# Substitutions in a nanobody against a helix-turn-helix domain protein

The target is a helix-turn-helix domain protein from Eubacteriales.

Target sequence: MCERVKVSDAAKELGMSKQAVREHMRRGLFDIGDYIPKEKTGKKQDEFHIYRPKLDKHIGKVNIDLQ

Starting nanobody, numbered sequentially along the chain: EVQLVESGGGVVQPGGSLRLSCAASGFTISTYFMYWYRQAAGIERELIASISGRGITGYVDSVKGRFTISRDNSENTMYLQMNSLRAEDTGLYYCARADGLDGSDRGIRDDDLLYWGQGTLVTVSS

In silico complex, binder last:
Amino acid sequence: MCERVKVSDAAKELGMSKQAVREHMRRGLFDIGDYIPKEKTGKKQDEFHIYRPKLDKHIGKVNIDLQ
Amino acid sequence: EVQLVESGGGVVQPGGSLRLSCAASGFTISTYFMYWYRQAAGIERELIASISGRGITGYVDSVKGRFTISRDNSENTMYLQMNSLRAEDTGLYYCARADGLDGSDRGIRDDDLLYWGQGTLVTVSS
């Protein structure tokens, strides 16, 4: 099970609003997790699942131990 | 006055490369979300790439790994490097600026007001 990141924390790390993060995931622009539209699940809200390894890769974090 | 002028389009063979430019005036590009869109004949415009003020980039799957968005803040110009071009990449390419500042709630939503250039035509044919 991958470490999860809240949308609010990802937004701070990316330097953009929560809405911008969600829209980039909806549009397929960010490969940082899974976007599951409510139409696919029958739930009331879209789901946004952000995974720490994918988010770190996307923002270009360097492994500090390898520096 | 806000202006965006695309250039660099042309005719290339499949597998070829082109570099598009988007020269901006009337604003500083590093303070806004900037986008590339394309439009094939008979189809609505498609958002394909984005860059934030901090330089965080995004790409749709169809161009990821082949296209690279970048900018030169000293020239106030955004670029799209397009490699490994395919026939399905043919279309009119537009750059666009968000109506709100980078980091705001305004930028990429479907109802956002965007400023557009005139487009530059890319044709990939054998």
């Amino acid at each position: 099970m991958c470490e999860r990141v809240k949308v609010s924390d990802a937004a701070k790390e990316l330097g953009m609003s929560k809405q911008a993060v969600r829209e980039h995931m909806r549009r397929g622009l960010f490969d940082i997790g899974d976007y599951i539209p409510k139409e696919k699940t029958g739930k009331k809200q879209d789901e946004f699942h952000i995974y720490r390894p994918k988010l770190d890769k996307h923002i270009g974090k360097v492994n500090i131990d390898l520096q | 006055e806000v202006q965006l002028v695309e250039s660099g389009g042309g005719v290339v063979q499949p597998g070829g490369s082109l570099r598009l430019s988007c020269a901006a005036s009337g604003f500083t590009i590093s303070t806004y979300f900037m986008y590339w869109y394309r439009q094939a004949a008979g189809i609505e415009r498609e958002l394909i790439a984005s860059i934030s003020g901090r330089g965080i980039t995004g790409y749709v799957d169809s161009v990821k790994g082949r296209f690279t968005i970048s900018r030169d803040n000293s020239e106030n110009t955004m670029y799209l490097q397009m490699n490994s071009l395919r026939a399905e990449d043919t279309g009119l390419y537009y750059c666009a600026r968000a109506d709100g500042l980078d980091g705001s709630d305004r930028g990429i939503r479907d109802d956002d007001l965007l400023y557009w250039g005139q487009g530059t035509l890319v044709t990939v044919s054998s």

All structures and binding effects described here are computed, not measured.

## Trial 1: Phe33 to His, Arg54 to Gly

Changing the binder's Phe33 to His and Arg54 to Gly is strongly disfavored by the calculation. In the starting design, Phe33 in CDR1 rests against target Met16, Ala20 and His24, while Arg54 in CDR2 lies against target Gly15. The variant cannot be placed reliably, so lost packing is only a plausible explanation.

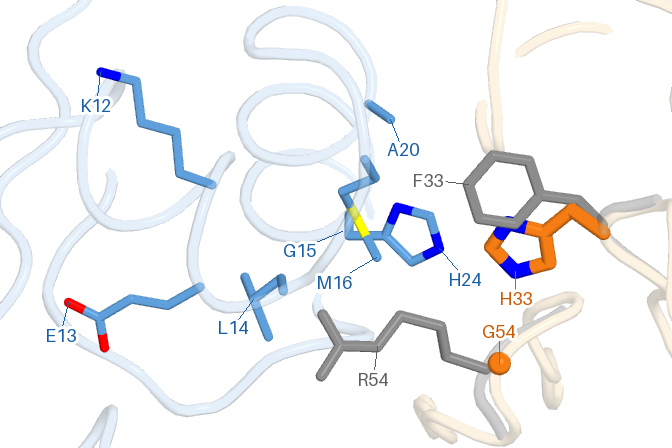
Phe33 to His and Arg54 to Gly overlaid on the earlier pose, with old side chains gray, new ones orange, and target residues, including Gly15, Met16 and His24, blue. Dashes in these pictures mark polar contacts in a single prediction; a bond that most other predictions lack is treated as absent in the text.

## Trial 2: Arg54 to Val, Gly103 to Ser

The calculation disfavors Arg54 to Val with Gly103 to Ser. Val54 loses the contact with target Gly15, perhaps because it is too short. In CDR3, Gly103 grazes target Gly15, Met16 and Ser17, whereas serine makes no lasting contact.

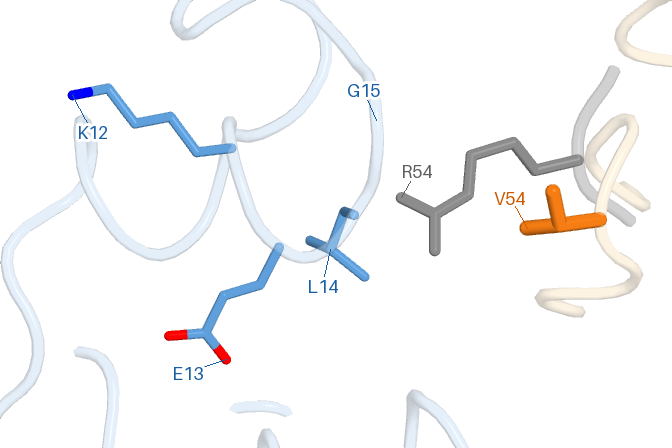
Arg54 to Val beside target Lys12 through Gly15.

## Trial 3: Ser52 to Tyr, Gly103 to Asp, Ile108 to Met

Together, Ser52 to Tyr, Gly103 to Asp and Ile108 to Met are heavily disfavored. Ser52 and Gly103 originally brush target Met16, and Ile108 in CDR3 sits against target Glu23 and His24. Enlarging the small residues may crowd the interface, but the variant's pose is too uncertain to tell.

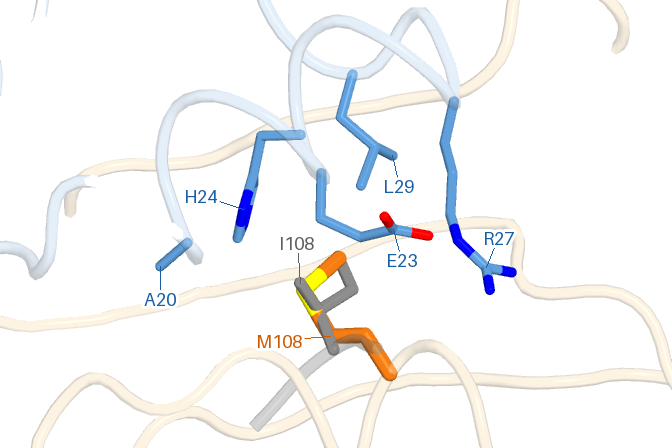
Ile108 to Met near target Glu23, His24 and Arg27.

## Trial 4: Arg54 to Glu, Ser104 to Met

Arg54 to Glu with Ser104 to Met is strongly disfavored, leaving the starting design as the running best. The pair reverses a charge beside target Gly15 and adds hydrophobic bulk where serine skims target Ser17. No dependable pose emerges to show which matters.

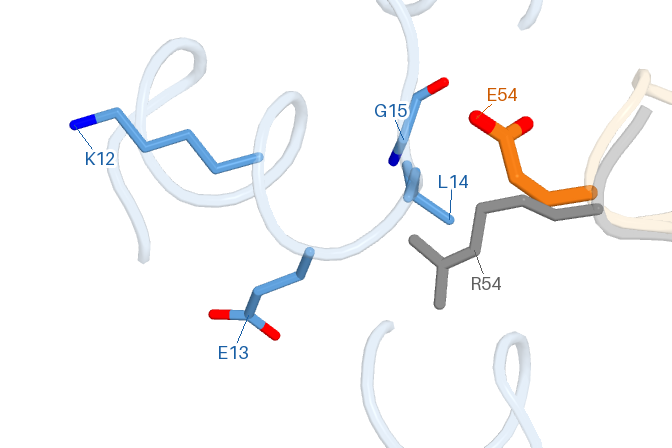
Arg54 to Glu overlaid on the earlier pose, beside target Lys12 through Gly15.

## Trial 5: Phe33 to Leu, Arg54 to His, Asp102 to Glu

The calculation favors Phe33 to Leu, Arg54 to His and Asp102 to Glu, and all three enter the running best. Leu33 keeps target Met16 and His24 but gives up Ala20. His54 retains target Gly15, adds Leu14 and hydrogen-bonds to the Glu13 backbone. In CDR3, Glu102 loses aspartate's faint contact with target Gly15.

Nearby, binder Ser52 gains a hydrogen bond to the target's Leu14 backbone and contact with Gly15, and binder Ser50 settles against target His24. Binder Ile56 and Ile108 release target Phe30 and His24, respectively. A closer fit of CDR2 along the target backbone may explain the gain, though no substitution is tested alone.

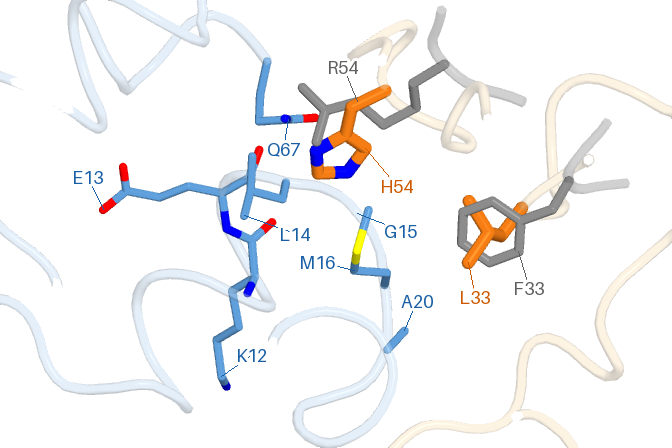
Arg54 to His and Phe33 to Leu with target Glu13, Leu14, Gly15 and Met16.

## Trial 6: Leu33 to Phe, Gly53 to Asn, Tyr59 to Thr

Leu33 to Phe, Gly53 to Asn and Tyr59 to Thr are disfavored as a set. Phe33 touches target Met16 but not His24. In CDR2, Asn53 still only grazes target Gly15, and Thr59 preserves the backbone-to-backbone hydrogen bond with target Leu29.

Binder Ser50 shifts its packing from target His24 to Leu29, and binder Ser52 loses target Leu14 and Gly15. These losses seem to outweigh gains such as a hydrogen bond from binder Asp105 to target Ser17.

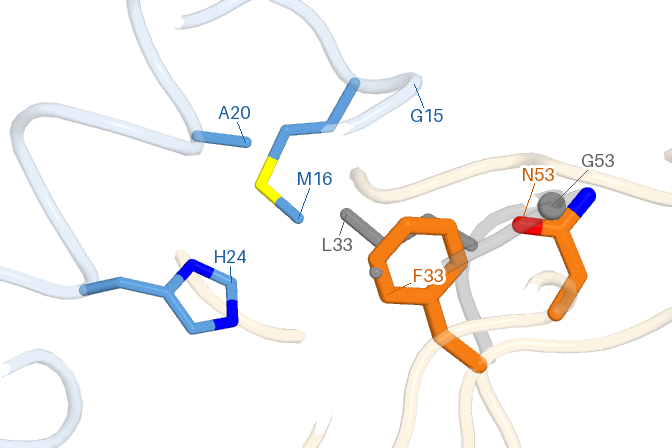
Leu33 to Phe and Gly53 to Asn near target Gly15, Met16 and His24.

## Trial 7: Tyr35 to Trp, Ser50 to His

The calculation strongly disfavors Tyr35 to Trp with Ser50 to His. Both positions face target His24: Tyr35 in CDR1 touches it lightly, and Ser50 in CDR2 nestles against it with a hydrogen bond. The variant has no trustworthy pose, but the bulkier side chains may simply not fit.

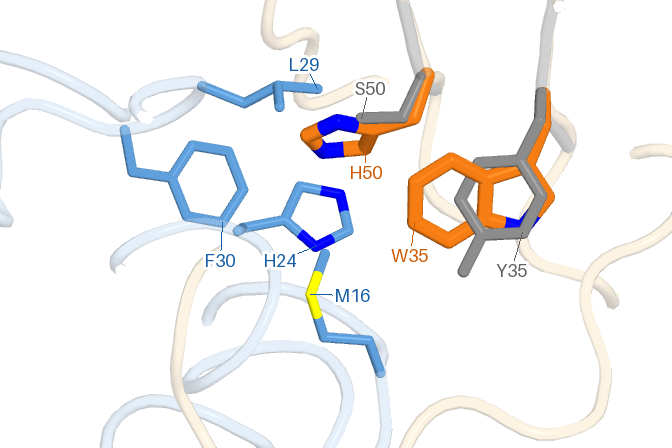
Ser50 to His and Tyr35 to Trp overlaid on the earlier pose, around target Met16, His24, Leu29 and Phe30.

## Trial 8: Thr31 to Lys, Leu101 to Asp

Thr31 to Lys in CDR1 with Leu101 to Asp in CDR3 is disfavored. Neither position holds a stable contact with the target before or after, so the contacts do not explain this result.

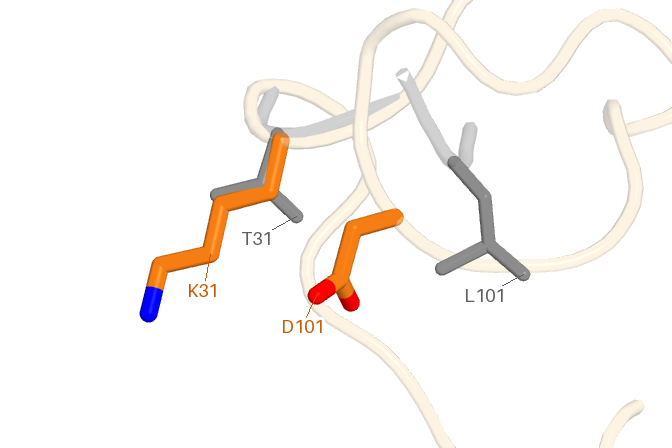
Leu101 to Asp and Thr31 to Lys, with the old binder overlaid on the new pose and no target residue near enough to draw.

## Trial 9: Asp110 to Phe, Asp111 to Glu

Asp110 to Phe with Asp111 to Glu is favored by the calculation and becomes the running best. Neither CDR3 aspartate engages the target steadily. Phe110 now lies across Gln19, Ala20 and Glu23 on a target helix, while binder Ile108 leaves Glu23. Glu111 forms a salt bridge with target Arg27. The ring's broad surface and glutamate's longer reach may both contribute.

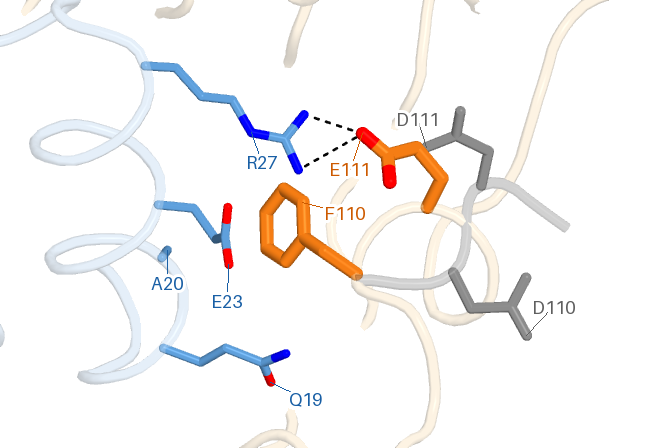
Asp110 to Phe and Asp111 to Glu with target Gln19, Ala20, Glu23 and Arg27.

## Trial 10: Ile56 to Asn, Glu102 to Asp

The calculation disfavors Ile56 to Asn with Glu102 to Asp. Ile56 in CDR2 spans target Leu14 and Ile59, while the polar asparagine keeps only Ile59. Glu102 by now contacts target Ser17 and Lys18; aspartate shifts its packing from Lys18 to Gln19 and hydrogen-bonds to both backbones.

Meanwhile, binder Ser52 loses its bond to target Leu14, and binder His54 comes away from Leu14 and Gly15. A loosened CDR2 is a plausible cost.

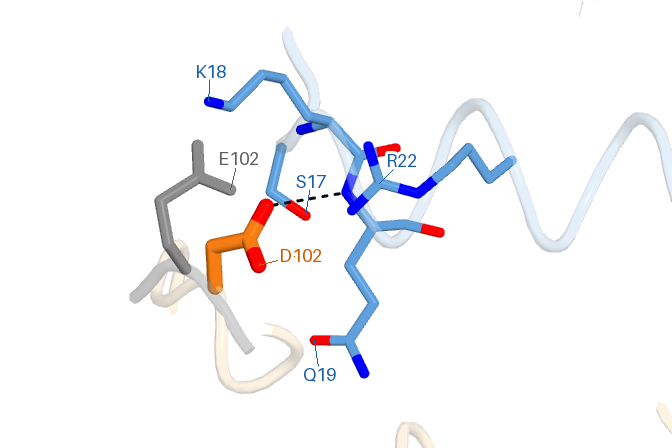
Glu102 to Asp near target Ser17, Lys18 and Gln19.

## Trial 11: Leu33 to Ile, Ser50 to Tyr

Leu33 to Ile with Ser50 to Tyr is disfavored by a wide margin. Ile33 keeps target Met16 but loses His24. Tyr50 reaches target Met16, His24, Leu29 and Phe30, trading serine's hydrogen bond to His24 for one to target His58. Binder Tyr35 now bonds to His24, while binder His54 loses target Leu14. Despite its added contacts, the large ring may push neighboring residues out of place.

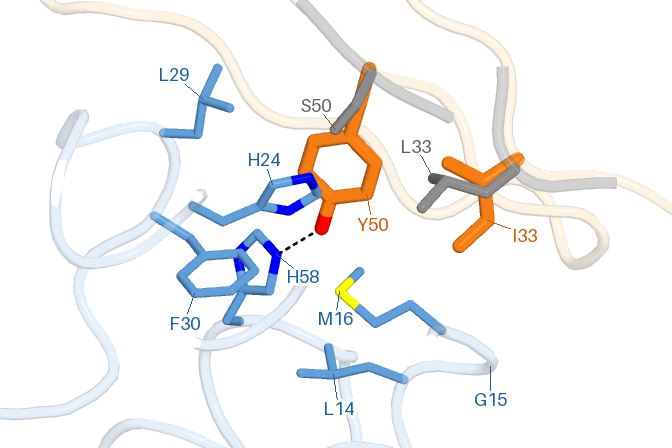
Ser50 to Tyr and Leu33 to Ile among target Met16, His24, Leu29, Phe30 and His58.

## Trial 12: Leu33 to Ile, Tyr59 to Thr

Pairing Leu33 to Ile with Tyr59 to Thr is strongly disfavored. Here Ile33 keeps target His24 and loses Met16, while Thr59 retains the backbone bond to target Leu29. Binder Ile56 gains target Phe30, but Ser50 packs less, and Ser52 and His54 lose their bonds to the target backbone. In both isoleucine variants, position 33 stops bridging Met16 and His24, suggesting that branching near the backbone suits this site poorly.

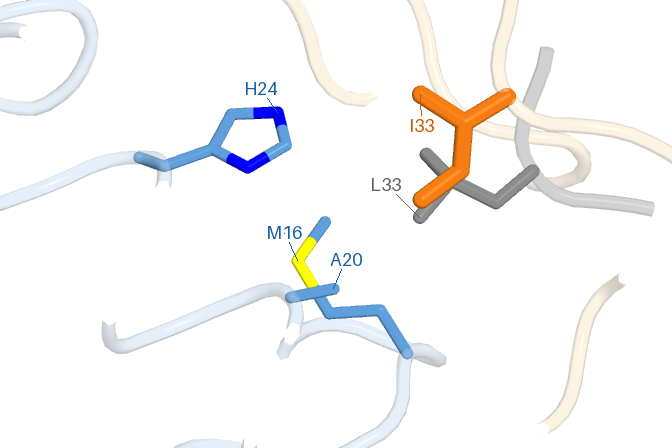
Leu33 to Ile near target Met16, Ala20 and His24.

## Trial 13: Tyr35 to Ser, Gly58 to Trp, Glu102 to Asp

The calculation heavily disfavors Tyr35 to Ser, Gly58 to Trp and Glu102 to Asp. In the running best, Tyr35 leans on target His24, Gly58 in CDR2 skims target Leu29 and Phe30, and Glu102 meets target Ser17 and Lys18. Serine could leave a gap and tryptophan could clash, though without a reliable pose both ideas are conjecture.

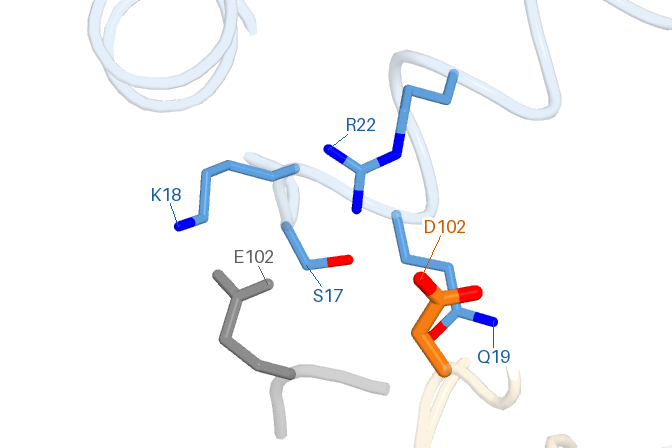
Glu102 to Asp overlaid on the earlier pose, near target Ser17, Lys18, Gln19 and Arg22.

## Trial 14: Ala98 to Asp, Ser104 to Asp

Ala98 to Asp and Ser104 to Asp, both in CDR3, are favored and carried forward. Position 98 goes from no stable contact to brushing target Ala20. Where Ser104 only grazes target Gln19, Asp104 rests against it, hydrogen-bonds to it through backbone and side chain, and forms salt bridges with target Arg22 and Arg26.

Binder Glu102 also gains contact with Gln19 and a salt bridge with Arg22. Matching these arginines with acids probably outweighs any repulsion between Asp104 and nearby target Glu23, although Asp98's share is unknown.

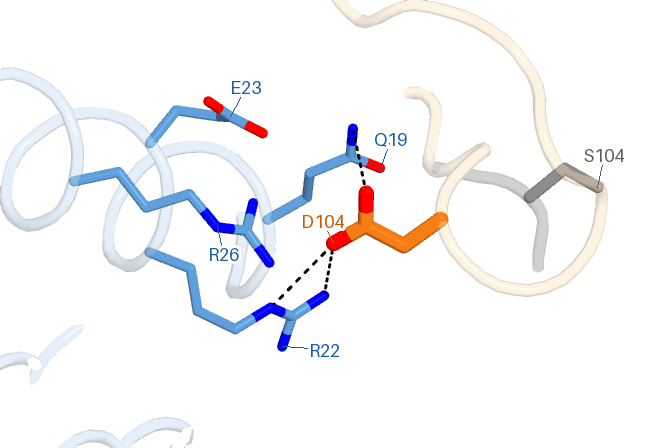
Ser104 to Asp, with the old binder overlaid on the new pose, beside target Gln19, Arg22, Glu23 and Arg26.

## Trial 15: Gly58 to Arg, Glu102 to Arg

Gly58 to Arg with Glu102 to Arg is strongly disfavored by the calculation. Arg102 puts a positive charge where glutamate pairs with target Arg22, and Arg58 adds bulk beside target Leu29 and Phe30. Repulsion and crowding are reasonable guesses, but the complex cannot be modelled with confidence.

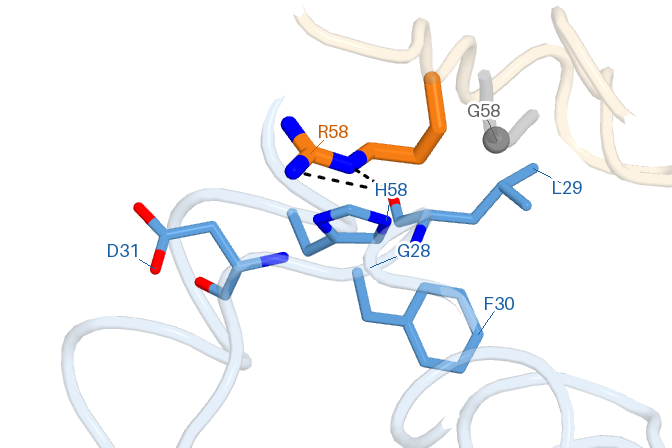
Gly58 to Arg near target Leu29, Phe30 and His58.

## Trial 16: Ser52 to Asn, Gly53 to Arg, Asp98 to Asn

The calculation disfavors Ser52 to Asn, Gly53 to Arg and Asp98 to Asn. Asn52 keeps the bond to the target's Leu14 backbone but loses the packing against Gly15. Positions 53 and 98 still only graze the target. Although binder Phe110 picks up target Ala20, Leu33 loses target His24, and His54 loses target Glu13 and Leu14. Larger side chains may disturb CDR2's fit.

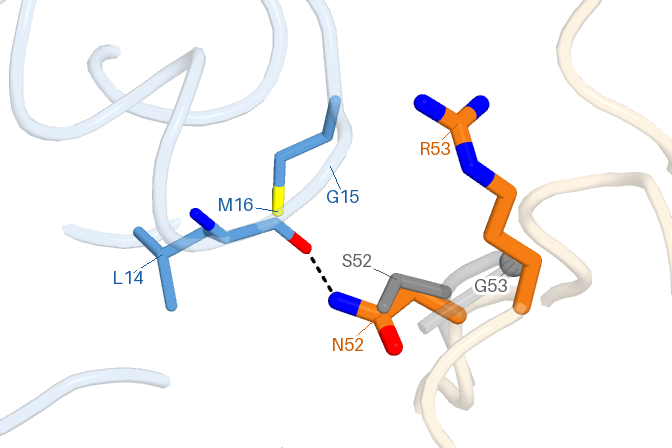
Ser52 to Asn and Gly53 to Arg beside target Leu14, Gly15 and Met16.

## The final design

The overall best comes from trial 14. It carries Phe33 to Leu, Arg54 to His, Ala98 to Asp, Asp102 to Glu, Ser104 to Asp, Asp110 to Phe and Asp111 to Glu. The calculation strongly favors it over the start and predicts its interface with confidence.

Final sequence: EVQLVESGGGVVQPGGSLRLSCAASGFTISTYLMYWYRQAAGIERELIASISGHGITGYVDSVKGRFTISRDNSENTMYLQMNSLRAEDTGLYYCARDDGLEGDDRGIRFEDLLYWGQGTLVTVSS

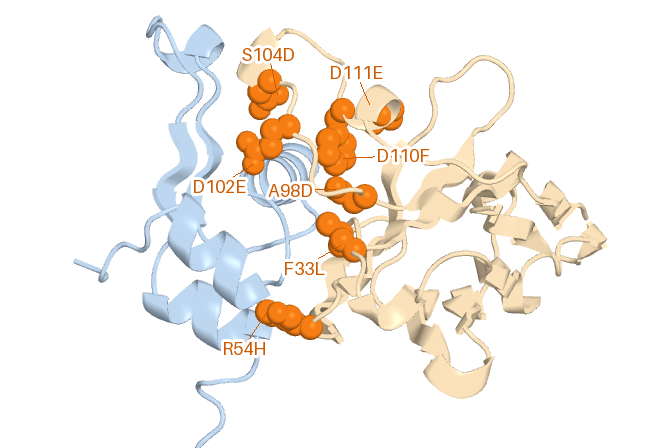
The final complex, with the target pale blue, the binder pale orange and side chains that differ from the start as orange spheres.

## What this target wants from a binder

The predictions favor a snug fit around target Met16 and His24, with leucine at binder position 33 bridging them and Tyr35 and a small, hydrogen-bonding Ser50 against His24. They also favor Ser52 and His54 bonding to the target backbone at Leu14 and Glu13, beside a hydrophobic Ile56. Untested positions add support: binder Tyr37, Leu47 and Val60 around target Arg27 and Leu29, and Thr57 at target His58.

In CDR3, the favored pattern is acidic side chains at 102, 104 and 111 facing target Arg22, Arg26 and Arg27, with an aromatic ring at 110 lying along the helix.

The predictions argue against added bulk at binder positions 50, 52, 53, 58 and 103, isoleucine at 33, and positive charge at 102. Because every trial combines substitutions, these single-position preferences remain inferences. The recurring pattern is that variants which loosen the hold of Ser52 or His54 on the target are disfavored, even when they add contacts elsewhere.